The starting design was a 67-residue minibinder modelled against a Halobacterial output domain-containing protein from Halonotius. The target sequence may represent one domain of that protein.

Target: MTAEIQLTDWEAVTTELQRFGTTGEVDTRDDSIRVTFGSAYIEVTKQGSISTGMPLHEIEHDGDVSLIVDHENNSISIHTDELSYTFRRP

Starting design: GSTRLRLFGADSDYAYAEAEQIGPDRVRLTLRAYDPDDPDREIASETIIVDPATGRLTVDADAFDLQ

Modelled complex:
């Protein structure tokens, strides 16, 4: 199932990222949620920031964005004018 | 909104960054890291696609088990 989620809908963000991260590590805090699979992570804050990275890079994005969570294709993606980022779990 | 990219290890003895033009508006930036105890053993490889005219970034971050 594919879900498009606004970062302002924090309950949806936490629900879908917890579900996405069931095969990895999930660190849920009051104002952030971080999902980690071995070499890679994605972290979203209630304040509207996204951080994602691997051992050799990190991207940080602030501003209006939606997450596209695709549980069937094992991916979370972000698309803005400056960035197309797809995070795939193993 | 704002987007920031940070690269790790591009100038270290055990990590390298290489750029290759792969199309008219596509540069592949490849980041590689090697085991400091075994320089022939690649331990990380990551790819970022850059449009050099605009700076737009495209990344597919395929997670894998760390070795």
């Amino acid at each position: 199932m594919t879900a498009e989620i606004q970062l302002t809908d924090w309950e949806a963000v936490t629900t879908e990222l917890q579900r996405f991260g069931t095969t990895g590590e999930v660190d849920t805090r009051d104002d952030s949620i971080r999902v980690t699979f071995g070499s890679a992570y994605i972290e979203v804050t209630k304040q509207g920031s996204i951080s994602t990275g691997m051992p050799l890079h990190e991207i940080e994005h602030d501003g209006d964005v939606s997450l596209i969570v695709d549980h069937e294709n094992n991916s979370i993606s972000i698309h803005t004018d400056e960035l197309s980022y797809t995070f795939r779990r193993p | 909104g704002s987007t920031r990219l940070r690269l790790f290890g591009a100038d270290s003895d055990y990590a390298y960054a290489e750029a290759e033009q792969i199309g008219p508006d596509r540069v592949r930036l490849t980041l590689r890291a090697y085991d400091p105890d075994d320089p022939d053993r690649e331990i990380a490889s990551e790819t970022i696609i850059v449009d050099p005219a605009t700076g737009r970034l495209t990344v597919d971050a395929d997670a894998f088990d760390l070795q």

The binder held the target by pairing backbones along two strand edges. Its first strand and the following loop ran beside target L56 to D62, while its fifth strand ran beside target E82 to R88. Between them, side chains from the third and fourth strands gathered around target L56 and H57. All structures and outcomes here were computed, and none was confirmed by experiment.

## Mutant 1

With T3L and L66N, the design ranked about the same as the start, which remained the baseline. In the first strand, leucine replaced the threonine's hydrogen bond to target H61 with packing against target H61, E82 and L83, apparently an even trade. Binder L66, in the tail, had little contact to lose.

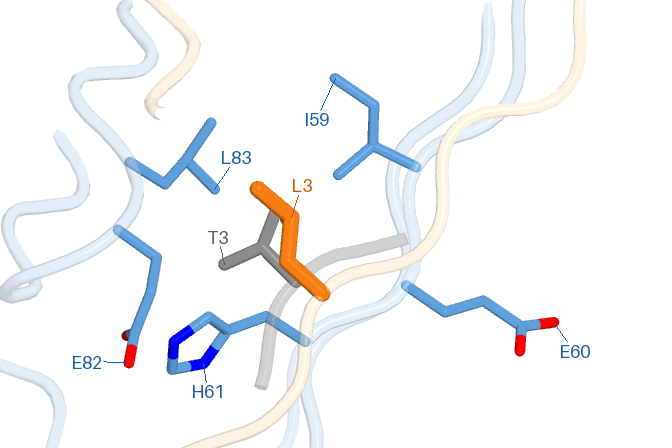
T3L beside target H61, E82 and L83, with the old side chain gray, the new one orange and target residues blue. These views use one predicted model apiece and draw its polar contacts as dashes; the description keeps to bonds found in a majority of the models.

## Mutant 2

R6K, A61P and D62N were predicted to impair binding. Binder K6 kept the salt bridge to target E58, but N62 lost the one to target R88. In the fifth strand, P61 gave up alanine's packing against target M54 and Y85 and its backbone bonds to target T86 and R88. Proline lacks an amide hydrogen, making disrupted strand pairing a likely cause.

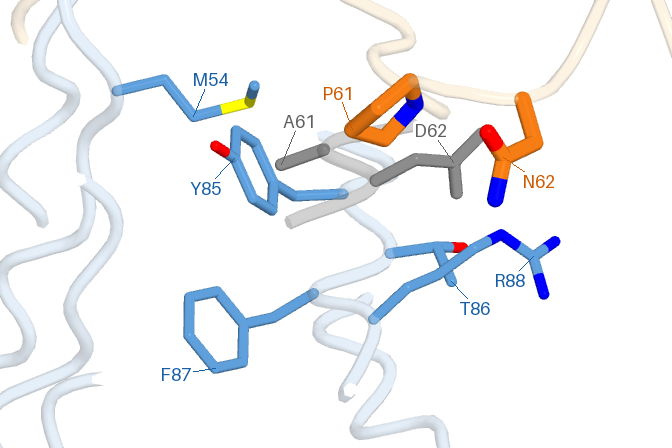
A61P and D62N with target M54, Y85, T86 and R88.

## Mutant 3

The combination of L57M, A61E and A63M ranked lower. All three fifth-strand positions kept their backbone bonds, which pointed to the side chains. Binder E61 no longer rested against target M54 and Y85, a nonpolar site probably ill suited to a charge, and M63 exchanged target P90 for F87 and R88.

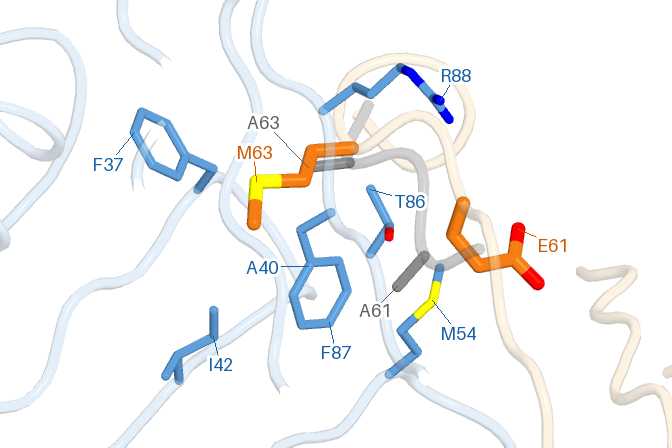
A63M and A61E with target F37, M54, F87 and R88.

## Mutant 4

S2Q and F8W left predicted binding essentially unchanged. Binder position 2 bonded to target H61 and D62 through its backbone with either side chain. In the loop after the first strand, tryptophan reproduced phenylalanine's contacts with target L56, H57 and E58, so the larger ring found no new partner.

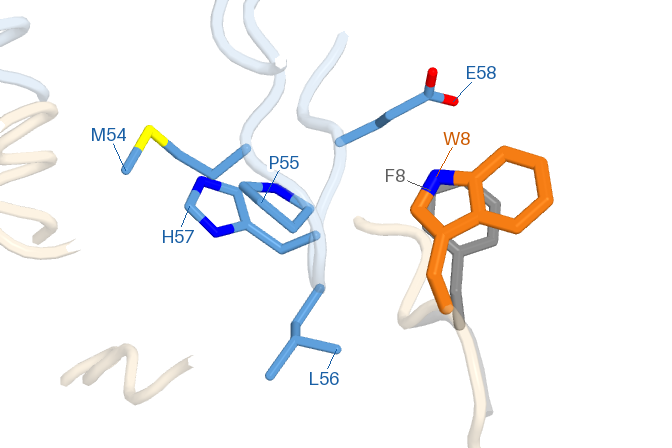
F8W beside target L56, H57 and E58.

## Mutant 5

A mutant carrying L5F, D62P and F64V was expected to be a weaker binder. In the first strand, F5 reached target H57 as well as I59, while binder I48 lost contact with that histidine. Binder P62 only grazed target R88, formerly a salt-bridge partner, and V64 stayed peripheral. Proline may again have suited the fifth strand poorly, although its effect was not isolated.

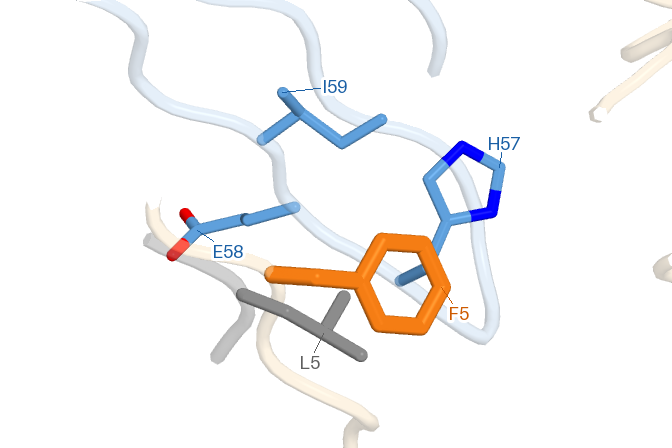
L5F beside target H57, E58 and I59.

## Mutant 6

R6D with E46W ranked worse. Binder D6 put a negative charge beside target E58, where arginine had formed a salt bridge. In the fourth strand, W46 lay against target L56 and H57 without glutamate's hydrogen bonds, and nearby binder A44 and I48 lost contacts. Charge repulsion, crowding by the large ring or both could have been responsible.

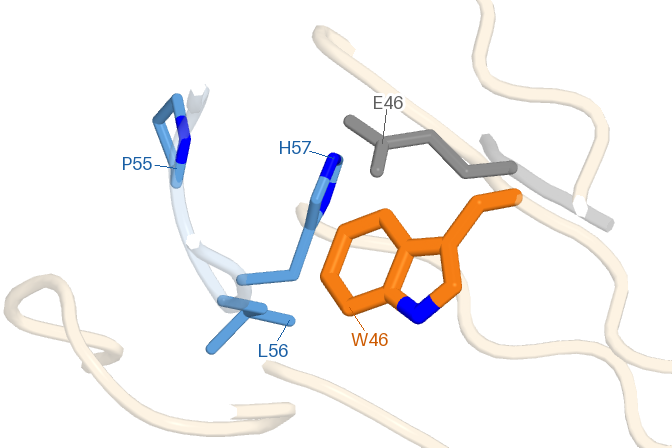
E46W near target P55, L56 and H57, with the old binder laid onto the new pose.

## Mutant 7

L7P and L31H gave a design predicted to bind worse. The contacts did not explain this: binder position 7 still brushed target L56 and H57, and position 31 still leaned on target L56. A proline in the first strand or a polar ring in the third may have strained the binder's own fold.

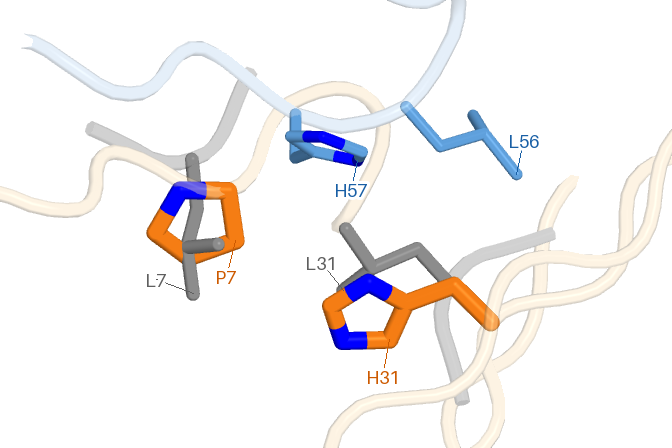
L31H and L7P near target L56 and H57.

## Mutant 8

Together, A61F and F64L ranked lower. Binder F61 retained its backbone bonds and contact with target M54 but lost target Y85. Binder L64 reached target P90 as A63 lost it. The shifts suggested that a phenyl ring fitted poorly in the space alanine had occupied.

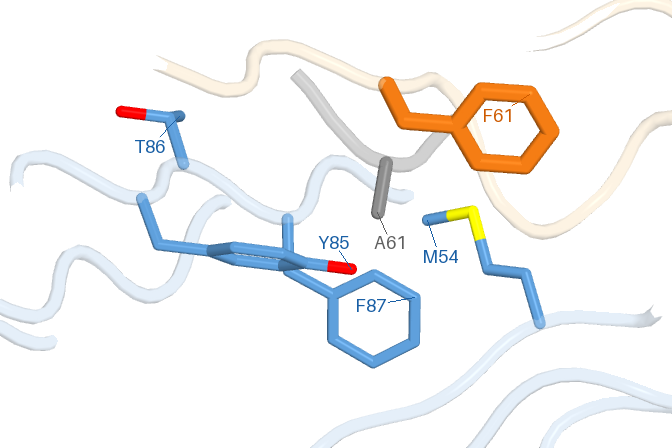
A61F with target M54, Y85, T86 and F87.

## Mutant 9

T3F, A63H and F64D were predicted to impair binding severely. The mutant could not be placed reliably, so its contacts were unknown. In the baseline, binder A63 sat against target F37 and P90, with F64 just reaching F37. That nonpolar patch may have disfavored a larger polar residue followed by a charge.

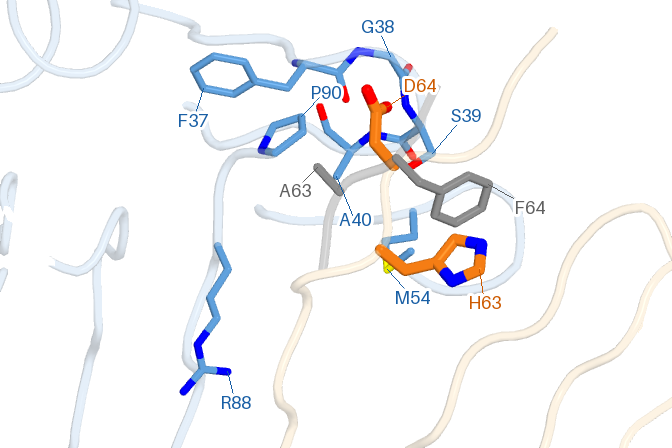
A63H and F64D near target F37, R88 and P90, with the mutant laid onto the earlier design's pose.

## Mutant 10

The pair L57H and V59W ranked far worse, and no dependable binding arrangement emerged. The original residues had anchored the fifth strand to the backbone of target E82, S84 and T86, with binder V59 against target Y85. A polar histidine and a bulky tryptophan may have been hard to accommodate within that pairing.

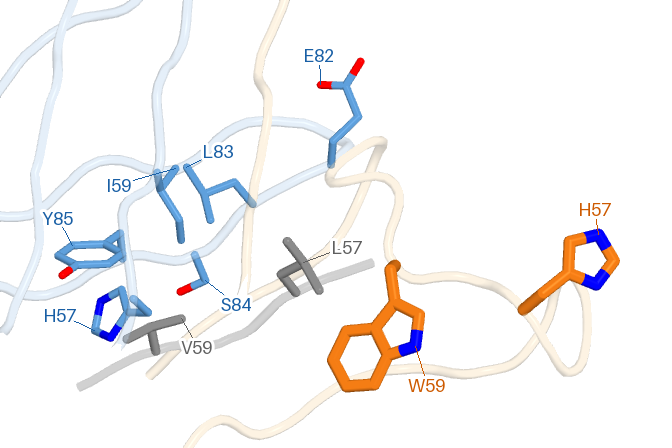
V59W and L57H near target L83, S84 and Y85, with the mutant laid onto the earlier design's pose.

## Mutant 11

Introducing R56D, A63D and F64D produced a design expected to bind more weakly. Binder D56 bonded to target S84 in place of arginine's contacts with target T80 through L83, while D63 and D64 made no lasting contact. Binder L57 shifted its pairing from target E82 and S84 to S84 and T86, suggesting that the fifth strand had slipped.

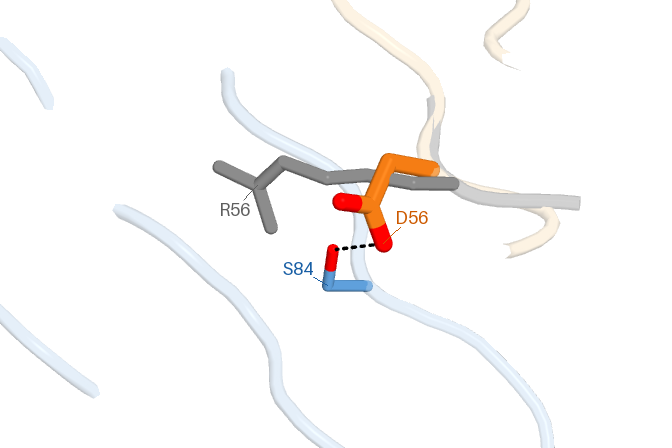
R56D beside target S84, with the old binder laid onto the new pose.

## Mutant 12

E46L, T58I and F64Y ranked higher and formed the new baseline. Binder L46 gave up glutamate's hydrogen bonds and simply packed against target H57, while binder A15 and I43 gained contact with target L56 and P55, respectively. Binder I58 and Y64 touched the target only lightly. Removing a charge beside this largely nonpolar loop, without tryptophan's bulk, may have helped, but the changes were not tested separately.

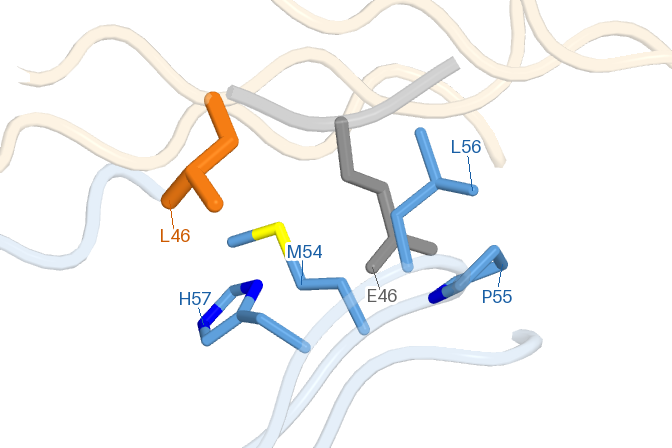
E46L with target M54, P55, L56 and H57.

## Mutant 13

F8I, I43Y and D62S ranked worse than the new baseline. Binder I8 kept its backbone bond and its contact with target E58 but no longer covered target L56 and H57, perhaps because it was too short. Binder Y43 stayed against target P55, and S62 lost the salt bridge to target R88 with little in return.

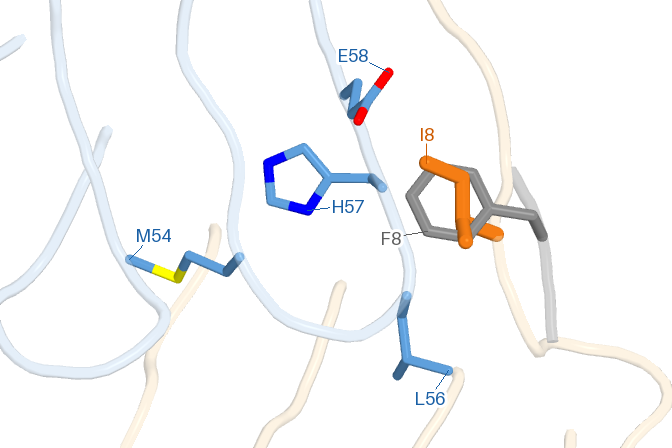
F8I with target M54, L56, H57 and E58.

## Mutant 14

With T3L, A61F and D65V, the design was predicted to bind far worse. Its placement was too uncertain to assign contacts. T3L had been tolerated earlier and binder D65 lay at the fringe, so suspicion fell on A61F, which again enlarged the residue that had faced target M54 and Y85.

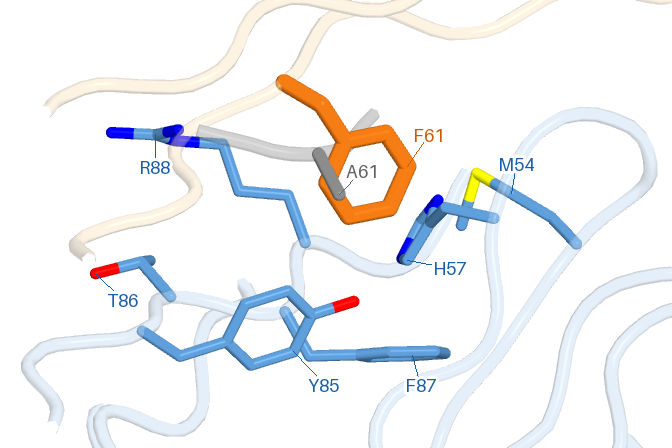
A61F with target M54, Y85, T86 and R88.

## Mutant 15

F8K and Q67E ranked level with the baseline and were not retained. Binder K8 preserved packing against target L56, H57 and E58 and added a salt bridge to the last, while E67 only skimmed the target. Lysine's long hydrocarbon stem apparently stood in for the ring, suggesting that reach mattered more than aromaticity.

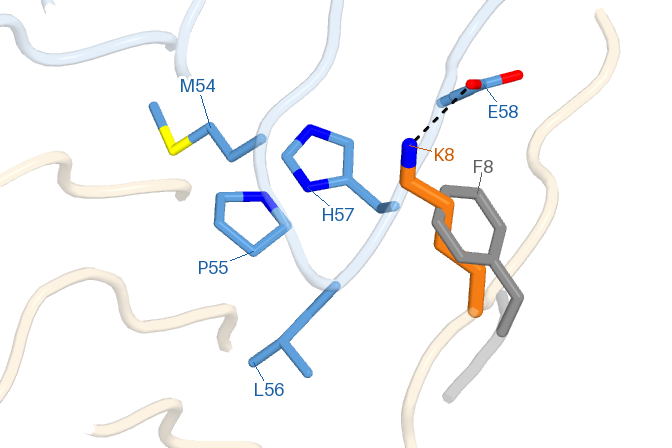
F8K beside target L56, H57 and E58.

## Mutant 16

G1Q, V59I and D62Q were predicted to improve binding, and all were carried forward. Binder Q1 settled against target G63, and I59 kept valine's contacts with target L83 and Y85, possibly filling the space more fully. Binder Q62 replaced the salt bridge with hydrogen bonds to the backbone of target R88 and R89, which an amide can donate. Any of these could have contributed.

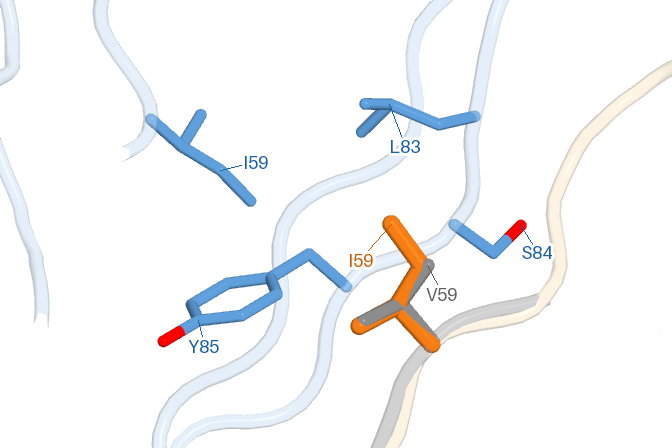
V59I with target I59, L83, S84 and Y85.

## Mutant 17

R6F with A33K made no appreciable difference to the ranking, and the baseline stood. Binder F6 lay across target E58 and E60, perhaps offsetting the lost salt bridge. In the third strand, K33 added contact with target P55 to that with L56, without evident benefit.

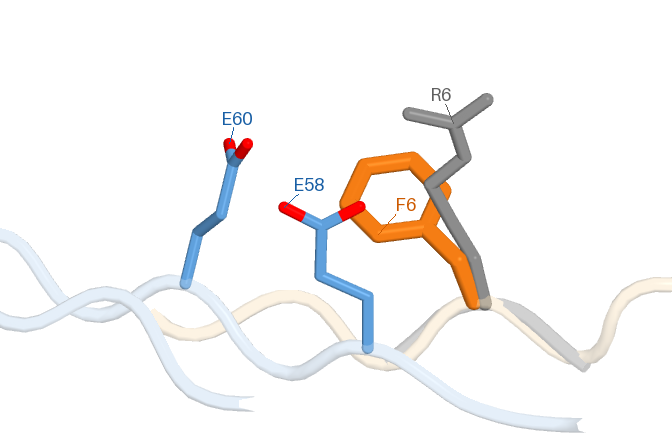
R6F beside target E58 and E60.

## Mutant 18

The mutant bearing T3W and A10F was expected to be a stronger binder and became the baseline. Binder W3 lost threonine's hydrogen bond to target H61 but spread across target H61, E82 and L83 while still bonding to E82. Tryptophan's broad face and hydrogen-bond donor plausibly suited this mixed surface. Binder F10, in a loop, only grazed target L56, though a contribution could not be excluded.

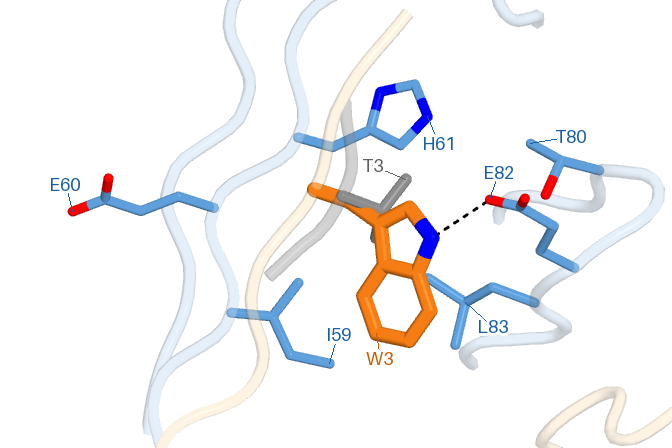
T3W with target H61, T80, E82 and L83.

## Mutant 19

L31F and Q62R ranked about equal to the baseline and were not kept. Binder position 31 remained in marginal contact with target L56. Binder R62 lost glutamine's hydrogen bonds and lay against the like-charged target R88; the contacts did not explain why this was tolerated.

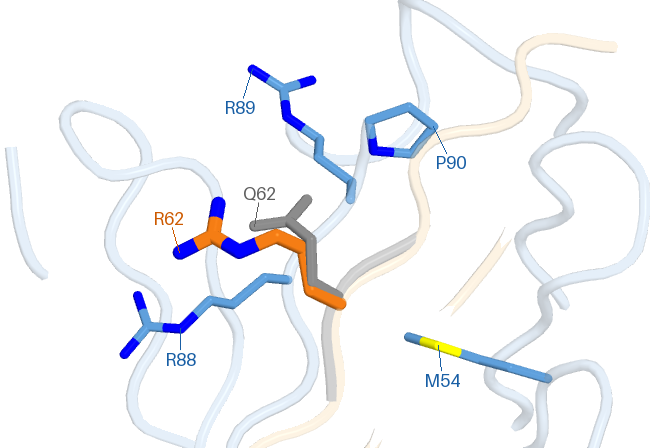
Q62R with target M54, R88, R89 and P90.

## The resulting design

Mutant 18 was the best overall, ranking far higher than the start with a confidently predicted interface. It carried G1Q, T3W, A10F, E46L, T58I, V59I, D62Q and F64Y.

Final design: QSWRLRLFGFDSDYAYAEAEQIGPDRVRLTLRAYDPDDPDREIASLTIIVDPATGRLIIDAQAYDLQ

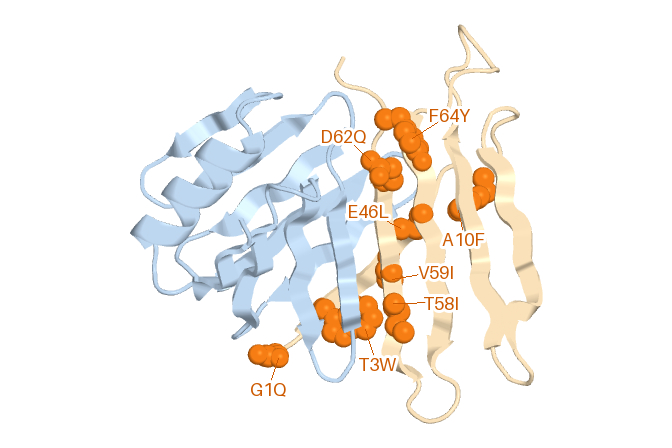
The final complex, with the target pale blue, the binder pale orange and side chains that differ from the start as orange spheres.

The predictions favored a binder that paired with both target strand edges, through the backbones of binder positions 2, 4, 6 and 8 and of 57, 59, 61 and 63. Because changes came in groups, side-chain preferences remained inferences. Higher-ranking designs had tryptophan at 3 against target H61, E82 and L83, leucine at 46 against target H57, isoleucine at 59 against target L83 and Y85, and glutamine at 62 bonding to the backbone of target R88 and R89. Binder position 8 appeared to need enough reach to cover target L56 and H57, as phenylalanine, tryptophan and lysine did. Salt bridges from binder positions 6 and 62 seemed dispensable when other contacts replaced them.

The most consistent predicted preference was for alanine at binder positions 61 and 63, facing the nonpolar surface around target M54, Y85 and P90: every mutant replacing either ranked lower. The predictions also disfavored designs with proline in the pairing strands, tryptophan at binder position 46 or 59, or aspartate at 6 or 56, close to the target's own acidic residues.